# Designing a minibinder for a bacterial peptidase A2 domain

We start with a 66-residue minibinder, whose two helices and long connecting loop lie against a bacterial peptidase A2 domain-containing protein.

Here is the target: MPTIPFDARRRVIIVEAVAFALDGRPADLTVLVDTGAVKTGFRRSTLIGLGIDVDAATEFLWVSTASGSLEVPIFNLPQLRVFGATFTNLSVLCLPLPPTVPADGVLGFDVLSKFRLFVNYRRGIVVAEPFNGIWHGMRLVWQAIWTL

And here is the starting design: DEEELAEAAREAFEAYLREFQEEVRRRKERIAAASGGEPPPSREVVKSWDELRIFLLFFQALLDAQ

This is the structural model for those sequences.
Amino acid sequence: MPTIPFDARRRVIIVEAVAFALDGRPADLTVLVDTGAVKTGFRRSTLIGLGIDVDAATEFLWVSTASGSLEVPIFNLPQLRVFGATFTNLSVLCLPLPPTVPADGVLGFDVLSKFRLFVNYRRGIVVAEPFNGIWHGMRLVWQAIWTL
Amino acid sequence: DEEELAEAAREAFEAYLREFQEEVRRRKERIAAASGGEPPPSREVVKSWDELRIFLLFFQALLDAQ
């Protein structure tokens, strides 16, 4: 099972991810794990860096926040790798994350629901187990080969 | 004074959110002008982020810069 580190001193779970632009170039990102979010989203500058034409947005969504509602644009992200899994053609939001916030985006239910997540705040780790069984099956085979 | 800094941080964060909303509004107006019609409607309301947690991260970054 993949073990993902995070800085427990921040009192939030921020993990590494890799996104891929349309031209195939990878970008290393950090994402906030937010079990209260329905959709995954990224700040404007991150989407622009992936080659997404944020100024050409034609689809918009109202998102609910503690202080009210925000209207945000929606884009297609070609590929995101997180928790050792790959997501293709993911519908993502452009979110107003100030540049000083130490995460490039927010990872929501659309991604998180694919995993069983185990959080150890003392060790600063997340263990992510995919529900589809592919990662679990490969890990069990690996463990059987090397732990017998 | 940490309380004064916290009030300034809240105002700055809210201003950032307002500017973001103005950019979305301008984008929708440009679409309407180009199509000769109405701006595209926004779809359903969904819960997307923990605004308090994002503000606390923003505020912590300001404290660290002091």

The first helix covers the target's C94 to P99 stretch and reaches across to its F60 and E71. The loop follows the target's F60 to S64 strand, and the second helix meets target residues including V12, T65 and L97.

Every structure and binding outcome here is computed rather than measured. Each round mutates the best design so far, which we'll call the template.

## 1. F20H/V45T

In the first helix, F20 rests on the target's V72, C94, L95 and P96. In the loop, V45 touches the target's W62 and S64.

With F20H/V45T, predicted affinity drops sharply. The model cannot place this binder reliably. Both mutations add polarity, which may suit those surfaces poorly, but we can't separate their effects.

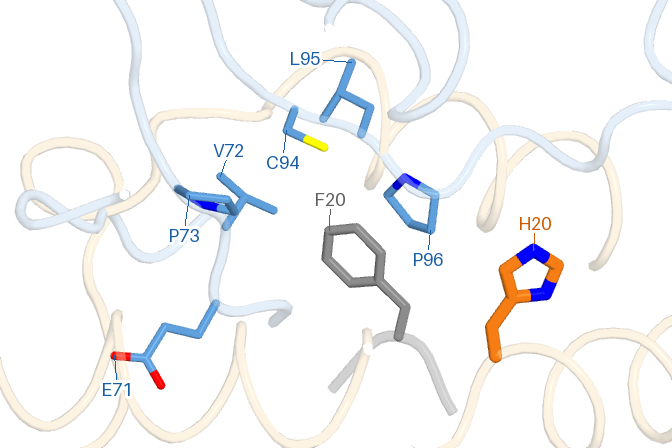
F20H, overlaid on the earlier pose near the target's V72 and C94 to P96, with the old side chain gray, the new one orange and target residues blue. These views use one predicted model apiece and draw its polar contacts as dashes; the text counts only contacts that most of the models share.

## 2. E7A/W49F

E7 has no lasting target contact, while the loop's W49 lies against the target's T65, L70, P96 and L97.

Should we adopt E7A/W49F, we expect the target to be held far more weakly. Again no dependable pose emerges, so contacts can't tell us why. We keep the starting design.

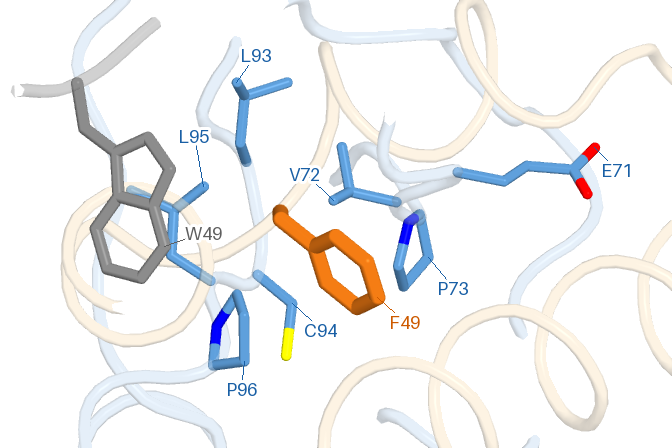
W49F, overlaid on the earlier pose near the target's E71 to P73 and L93 to P96.

## 3. E23D

Next we shorten E23, a first-helix acid with no consistent partner on the target.

The predicted affinity of E23D roughly equals the template's. D23 finds no partner either, which probably explains the indifference. A salt bridge appears between the binder's R53 and the target's D34, but the template stays.

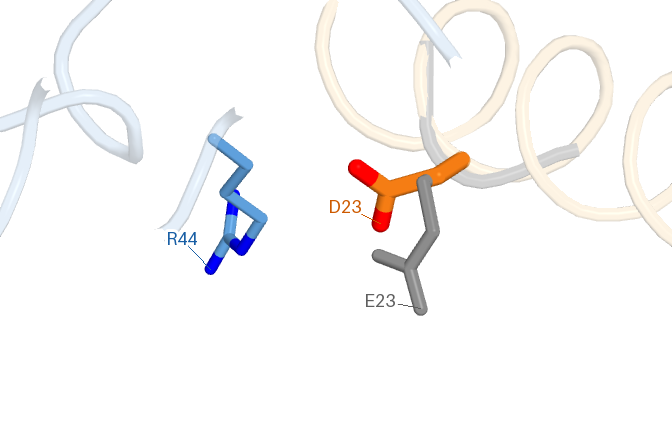
E23D, shown with the target's R44.

## 4. W49F/E51D

W49, on the target's T65, L70, P96 and L97, is now mutated together with E51, which hydrogen-bonds to the target's T65 and S67.

Under W49F/E51D, the modelled interaction is favoured, and this becomes our template. F49 keeps tryptophan's neighbours and adds the target's L95. D51 retains the hydrogen bonds and adds others to the backbone of the target's A66 and S67. The shorter acid plausibly fits that turn more closely. Notice that W49F also appeared in round 2, so its company matters, and we can't credit either mutation alone.

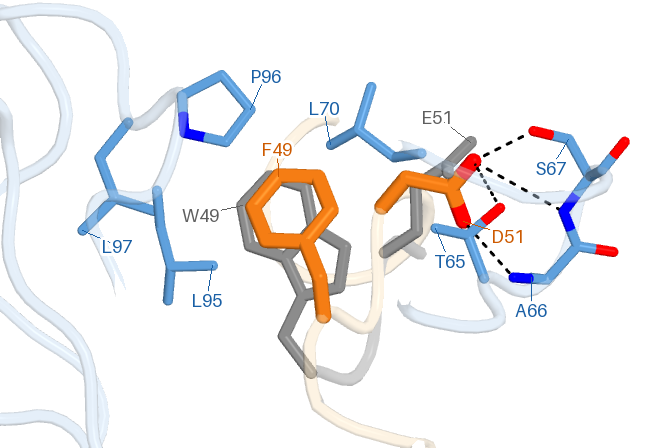
W49F/E51D beside the target's T65 to S67, L70 and L95 to L97.

## 5. F13Y/L52F

F13 leans on the target's P98, and L52 only grazes the target's A66.

With F13Y/L52F, predicted affinity decreases. Y13 still meets that proline, and F52 makes no lasting contact. Elsewhere, the binder's Y16 loses the target's P99, and its F49 loses the target's L97. The extra bulk may unsettle the fit while offering little in return.

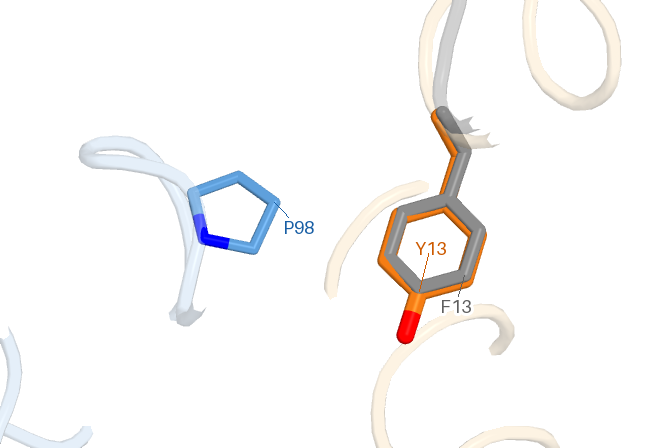
F13Y next to the target's P98.

## 6. F49M

We return to F49, nestled among the target's T65, L70 and L95 to L97.

Should we adopt F49M, the predicted grip weakens. Methionine still reaches the target's T65, L70 and P96 but misses L95 and L97. A flexible chain seems to fill this hydrophobic patch less well than a phenyl ring.

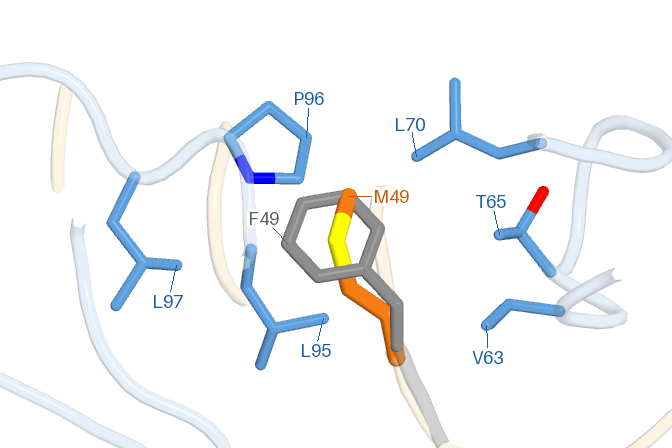
F49M among the target's V63, T65, L70 and L95 to L97.

## 7. E44K/V46G

Both positions are in the loop. E44 touches the target's L61 and pairs with the backbone of its W62. V46 touches the target's V38 and makes backbone hydrogen bonds with its W62 and S64.

The predicted affinity of E44K/V46G exceeds the template's, so we carry both forward. K44 lies against the target's W62, G46 keeps the bond to the target's S64, and the binder's R43 takes over the pairing with W62. Glycine's flexibility may let the loop settle differently, while lysine's long chain suits an aromatic face.

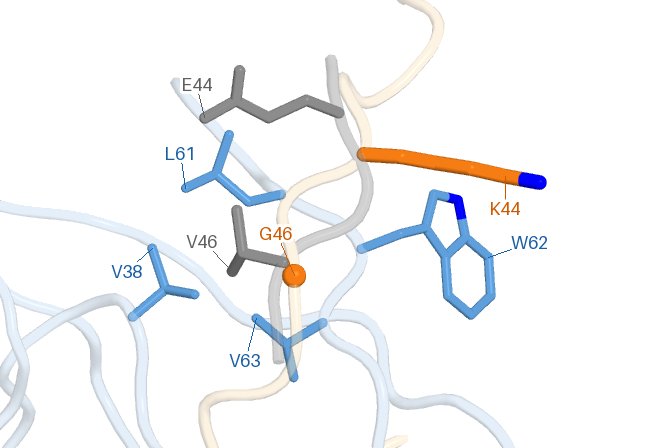
E44K/V46G along the target's V38 and L61 to V63.

## 8. V45F/G46Q

V45 now touches the target's L61 and V63 and pairs with its W62 backbone. G46 bonds to the backbone of the target's S64.

Under V45F/G46Q, the modelled interaction is strongly disfavoured, and the binder's placement becomes uncertain. Enlarging neighbouring side chains may crowd a loop that runs so close to the target.

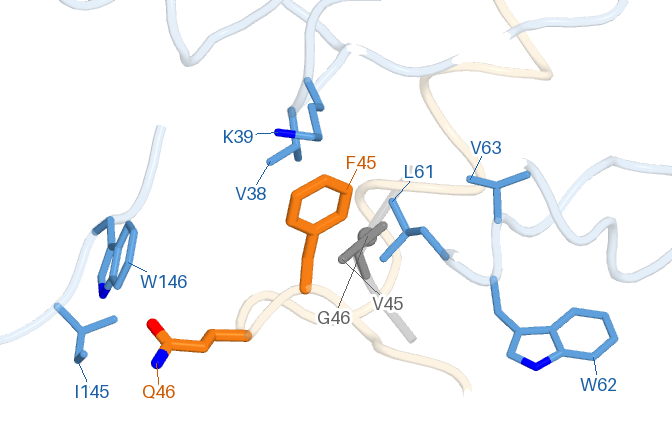
V45F/G46Q near the target's V38, K39 and L61 to V63.

## 9. K47P/A61E

K47 bonds to the backbone of the target's V38 and touches its S64. In the second helix, A61 meets the target's T100.

With K47P/A61E, predicted affinity falls steeply. P47 keeps the backbone bond, and E61 forms a salt bridge with the target's R10. But the binder's Y16 loses its packing against the target's L97 and P98. Perhaps the rigid proline or the new charge pulls the binder askew.

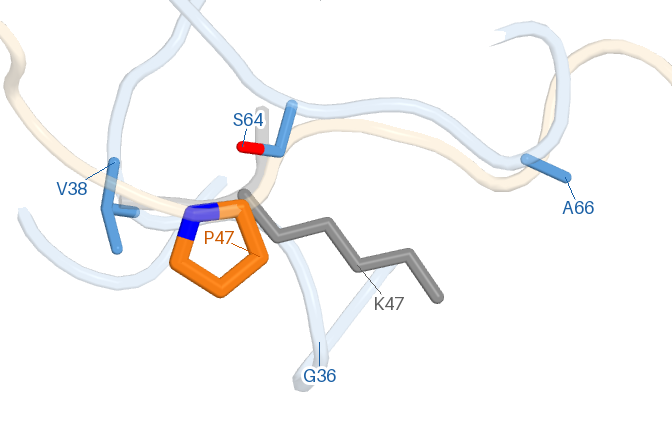
K47P beside the target's G36, V38, S64 and A66.

## 10. I54W

I54, in the second helix, rests against the target's L97.

Should we adopt I54W, we expect a much weaker hold. Tryptophan actually touches more, reaching the target's L95, P96, L97 and V106. Meanwhile the binder's V45 loses the target's V63, and its K47 loses the target's V38 and S64. The large ring may wedge in at the loop's expense.

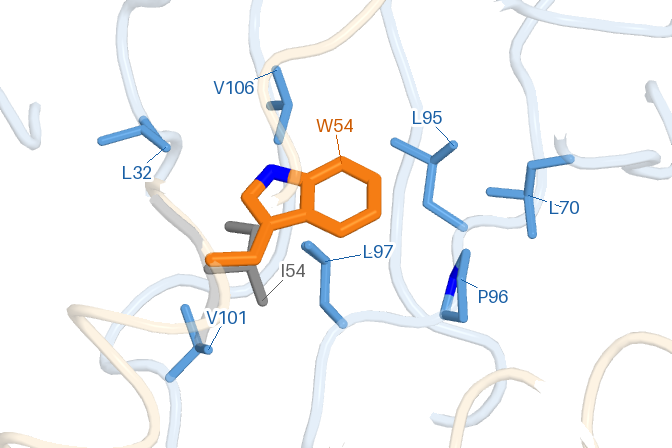
I54W among the target's L32, L95 to L97, V101 and V106.

## 11. K28A/K47S

K28 lies on the target's F60 and forms a salt bridge with its E71. K47 contacts the target's V38 and S64.

The predicted affinity of K28A/K47S trails the template's. S47 touches the target's K39 and pairs with its S64 backbone. A28 loses its hold on the target, and the binder's neighbouring R27 gives up contacts too. Losing the salt bridge is a plausible cause, though it isn't tested alone.

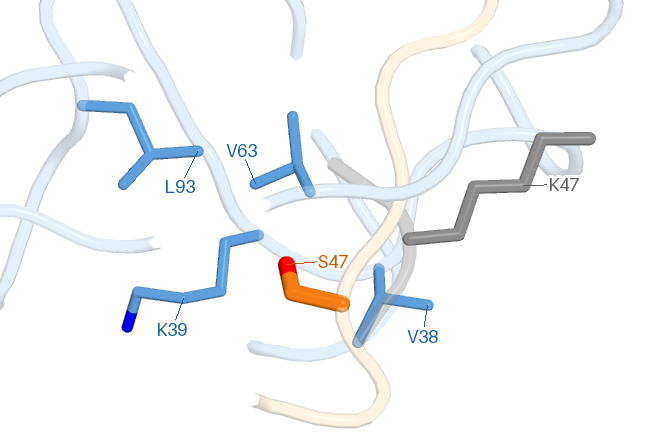
K47S near the target's V38, K39 and V63, with the old binder overlaid on the new pose.

## 12. S42W/R53D

S42 tucks against the target's F60 to W62 and hydrogen-bonds to its E71. R53 touches the target's V12 and L32 and forms a salt bridge with its D34.

Under S42W/R53D, the modelled interaction is heavily disfavoured. W42 touches only the target's F60 and W62, and D53 has no stable contact. Both links to target acids are gone, and D53 may even be repelled.

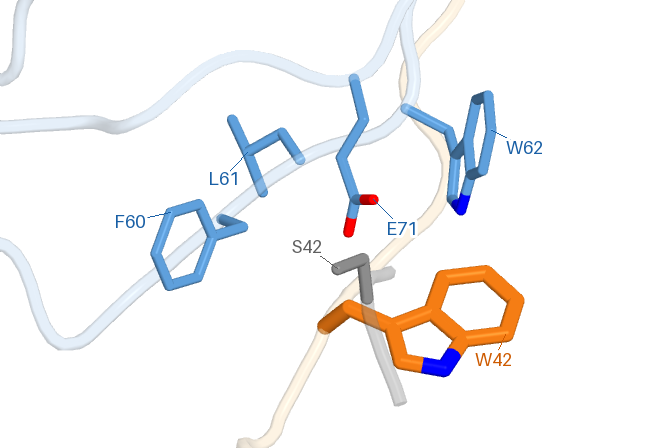
S42W beside the target's F60 to W62 and E71.

## 13. Y16F/S48F

Y16 covers the target's P96 to P99 and hydrogen-bonds to its L97 backbone. S48 touches the target's V63 and bonds to the backbone at its K39 and S64.

With Y16F/S48F, predicted affinity goes down. F16 loses its hydrogen bond and the target's P99. F48 lies along the target's S64 to A66 without serine's bonds. Either missing hydroxyl could matter, since exposed backbone offers polar partners.

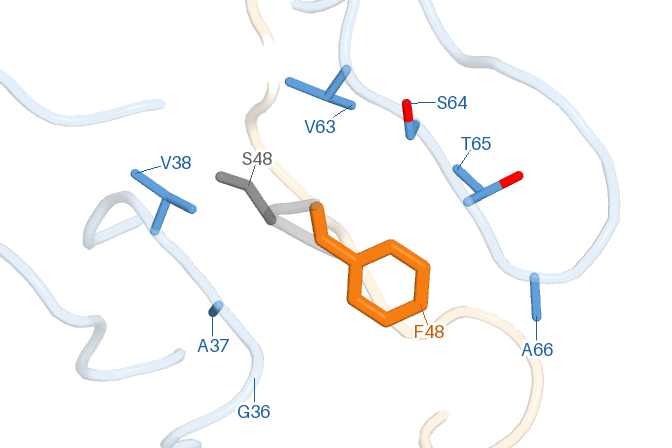
S48F between the target's G36 to V38 and V63 to A66.

## 14. R27D

R27 hydrogen-bonds to the backbone of the target's D55, A56 and A57, and also touches its F60.

Should we adopt R27D, the target is predicted to be held about as tightly, and the template stays. Yet D27 keeps only the F60 contact. The lost bonds may be worth little because water can replace them.

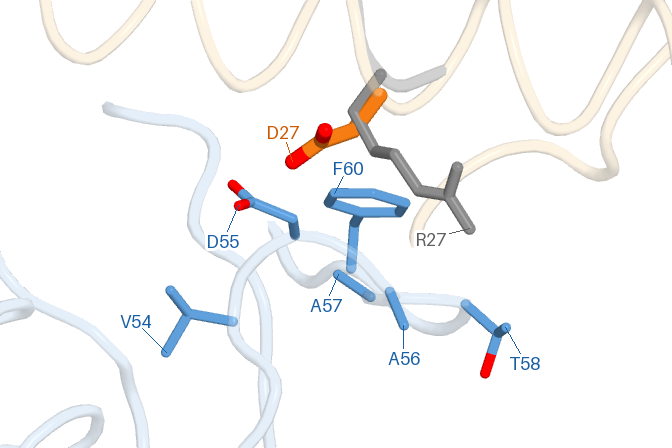
R27D near the target's D55 to T58 and F60.

## 15. Q21L/G46E

Q21 touches the target's L70 and E71, hydrogen-bonding to the latter's backbone. G46 pairs with the target's S64.

The predicted affinity of Q21L/G46E falls far short of the template's, with no trustworthy pose. Leucine can't make glutamine's side-chain hydrogen bond. And as in round 8, a long polar residue replaces G46, though neither round isolates that change.

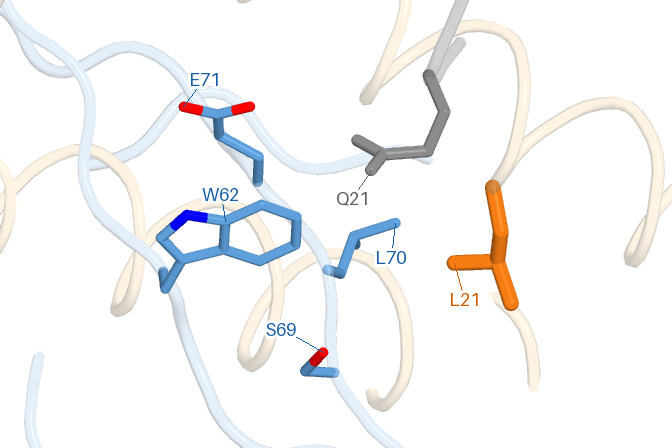
Q21L, overlaid on the earlier pose near the target's W62 and S69 to E71.

## 16. K47A

This time K47, which bonds to the target's V38 backbone and touches its S64, is mutated alone.

Under K47A, the modelled interaction is favoured, and we have a new template. A47 nestles against the target's V63 and pairs with its S64 backbone, while the binder's F49 also gains V63. Although some neighbouring backbone bonds disappear, a small methyl group apparently lets the loop seat better.

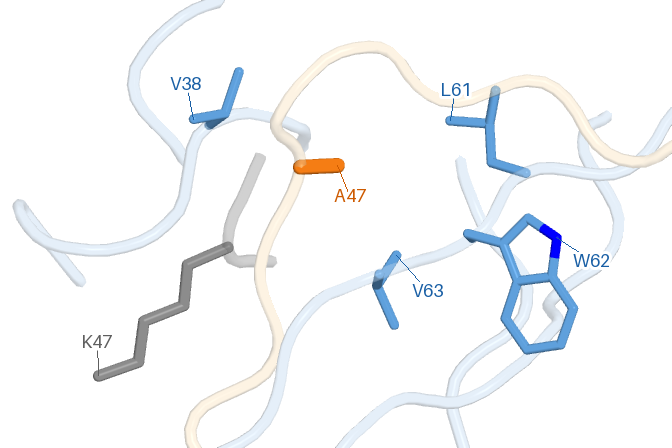
K47A near the target's V38 and L61 to V63, with the old binder overlaid on the new pose.

## 17. R53Y

In this template, R53 contacts the target through its salt bridge with D34.

With R53Y, predicted affinity declines. Tyrosine touches the target's V12, L32 and D34, but that packing seems not to repay the lost charge pairing, which fits what we saw with R53D.

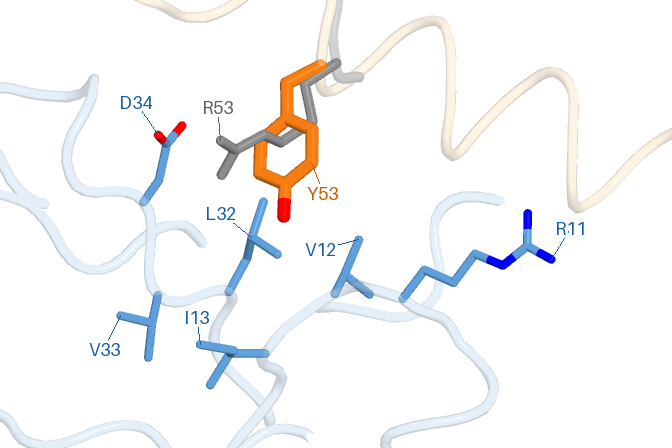
R53Y beside the target's V12, L32 and D34.

## What this target wants

Our best design comes from round 16 and carries E44K/V46G/K47A/W49F/E51D. It has a confidently modelled interface and is predicted to bind far better than the start.

Here is its sequence: DEEELAEAAREAFEAYLREFQEEVRRRKERIAAASGGEPPPSRKVGASFDDLRIFLLFFQALLDAQ

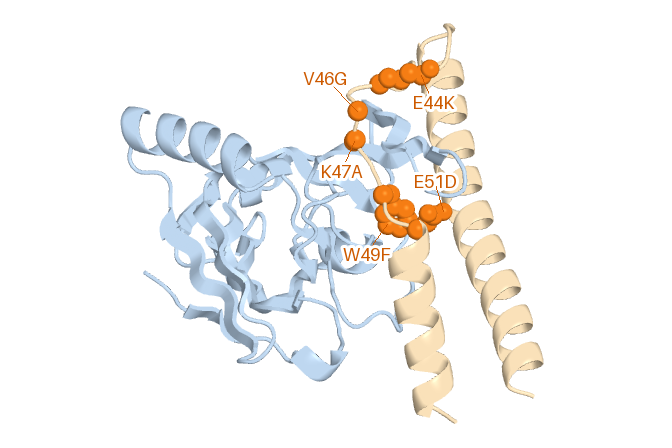
The final complex, with the target pale blue, the binder pale orange and side chains that differ from the start as orange spheres.

The predictions favour aromatic residues over the target's hydrophobic C94 to P99 stretch: the binder's F13, Y16, F20 and F49, with a modest I54 alongside. They favour a slim loop, with G46 and A47, whose backbone pairs with the target's F60 to S64 strand, and K44 against the target's W62.

Around these, the predictions favour matched polar groups. The binder's Q21, S42 and K28 engage the target's E71, its D51 bonds to the target's A66 and S67, and its R53 answers the target's D34. Much of this evidence comes from paired mutations, so individual roles remain inferences. Binder positions 23 and 27 look tolerant.

The predictions argue against crowding the loop, putting tryptophan at binder position 54 or methionine at 49, and removing the positive charge at 53. A side chain can touch more of this target and still lower the predicted affinity.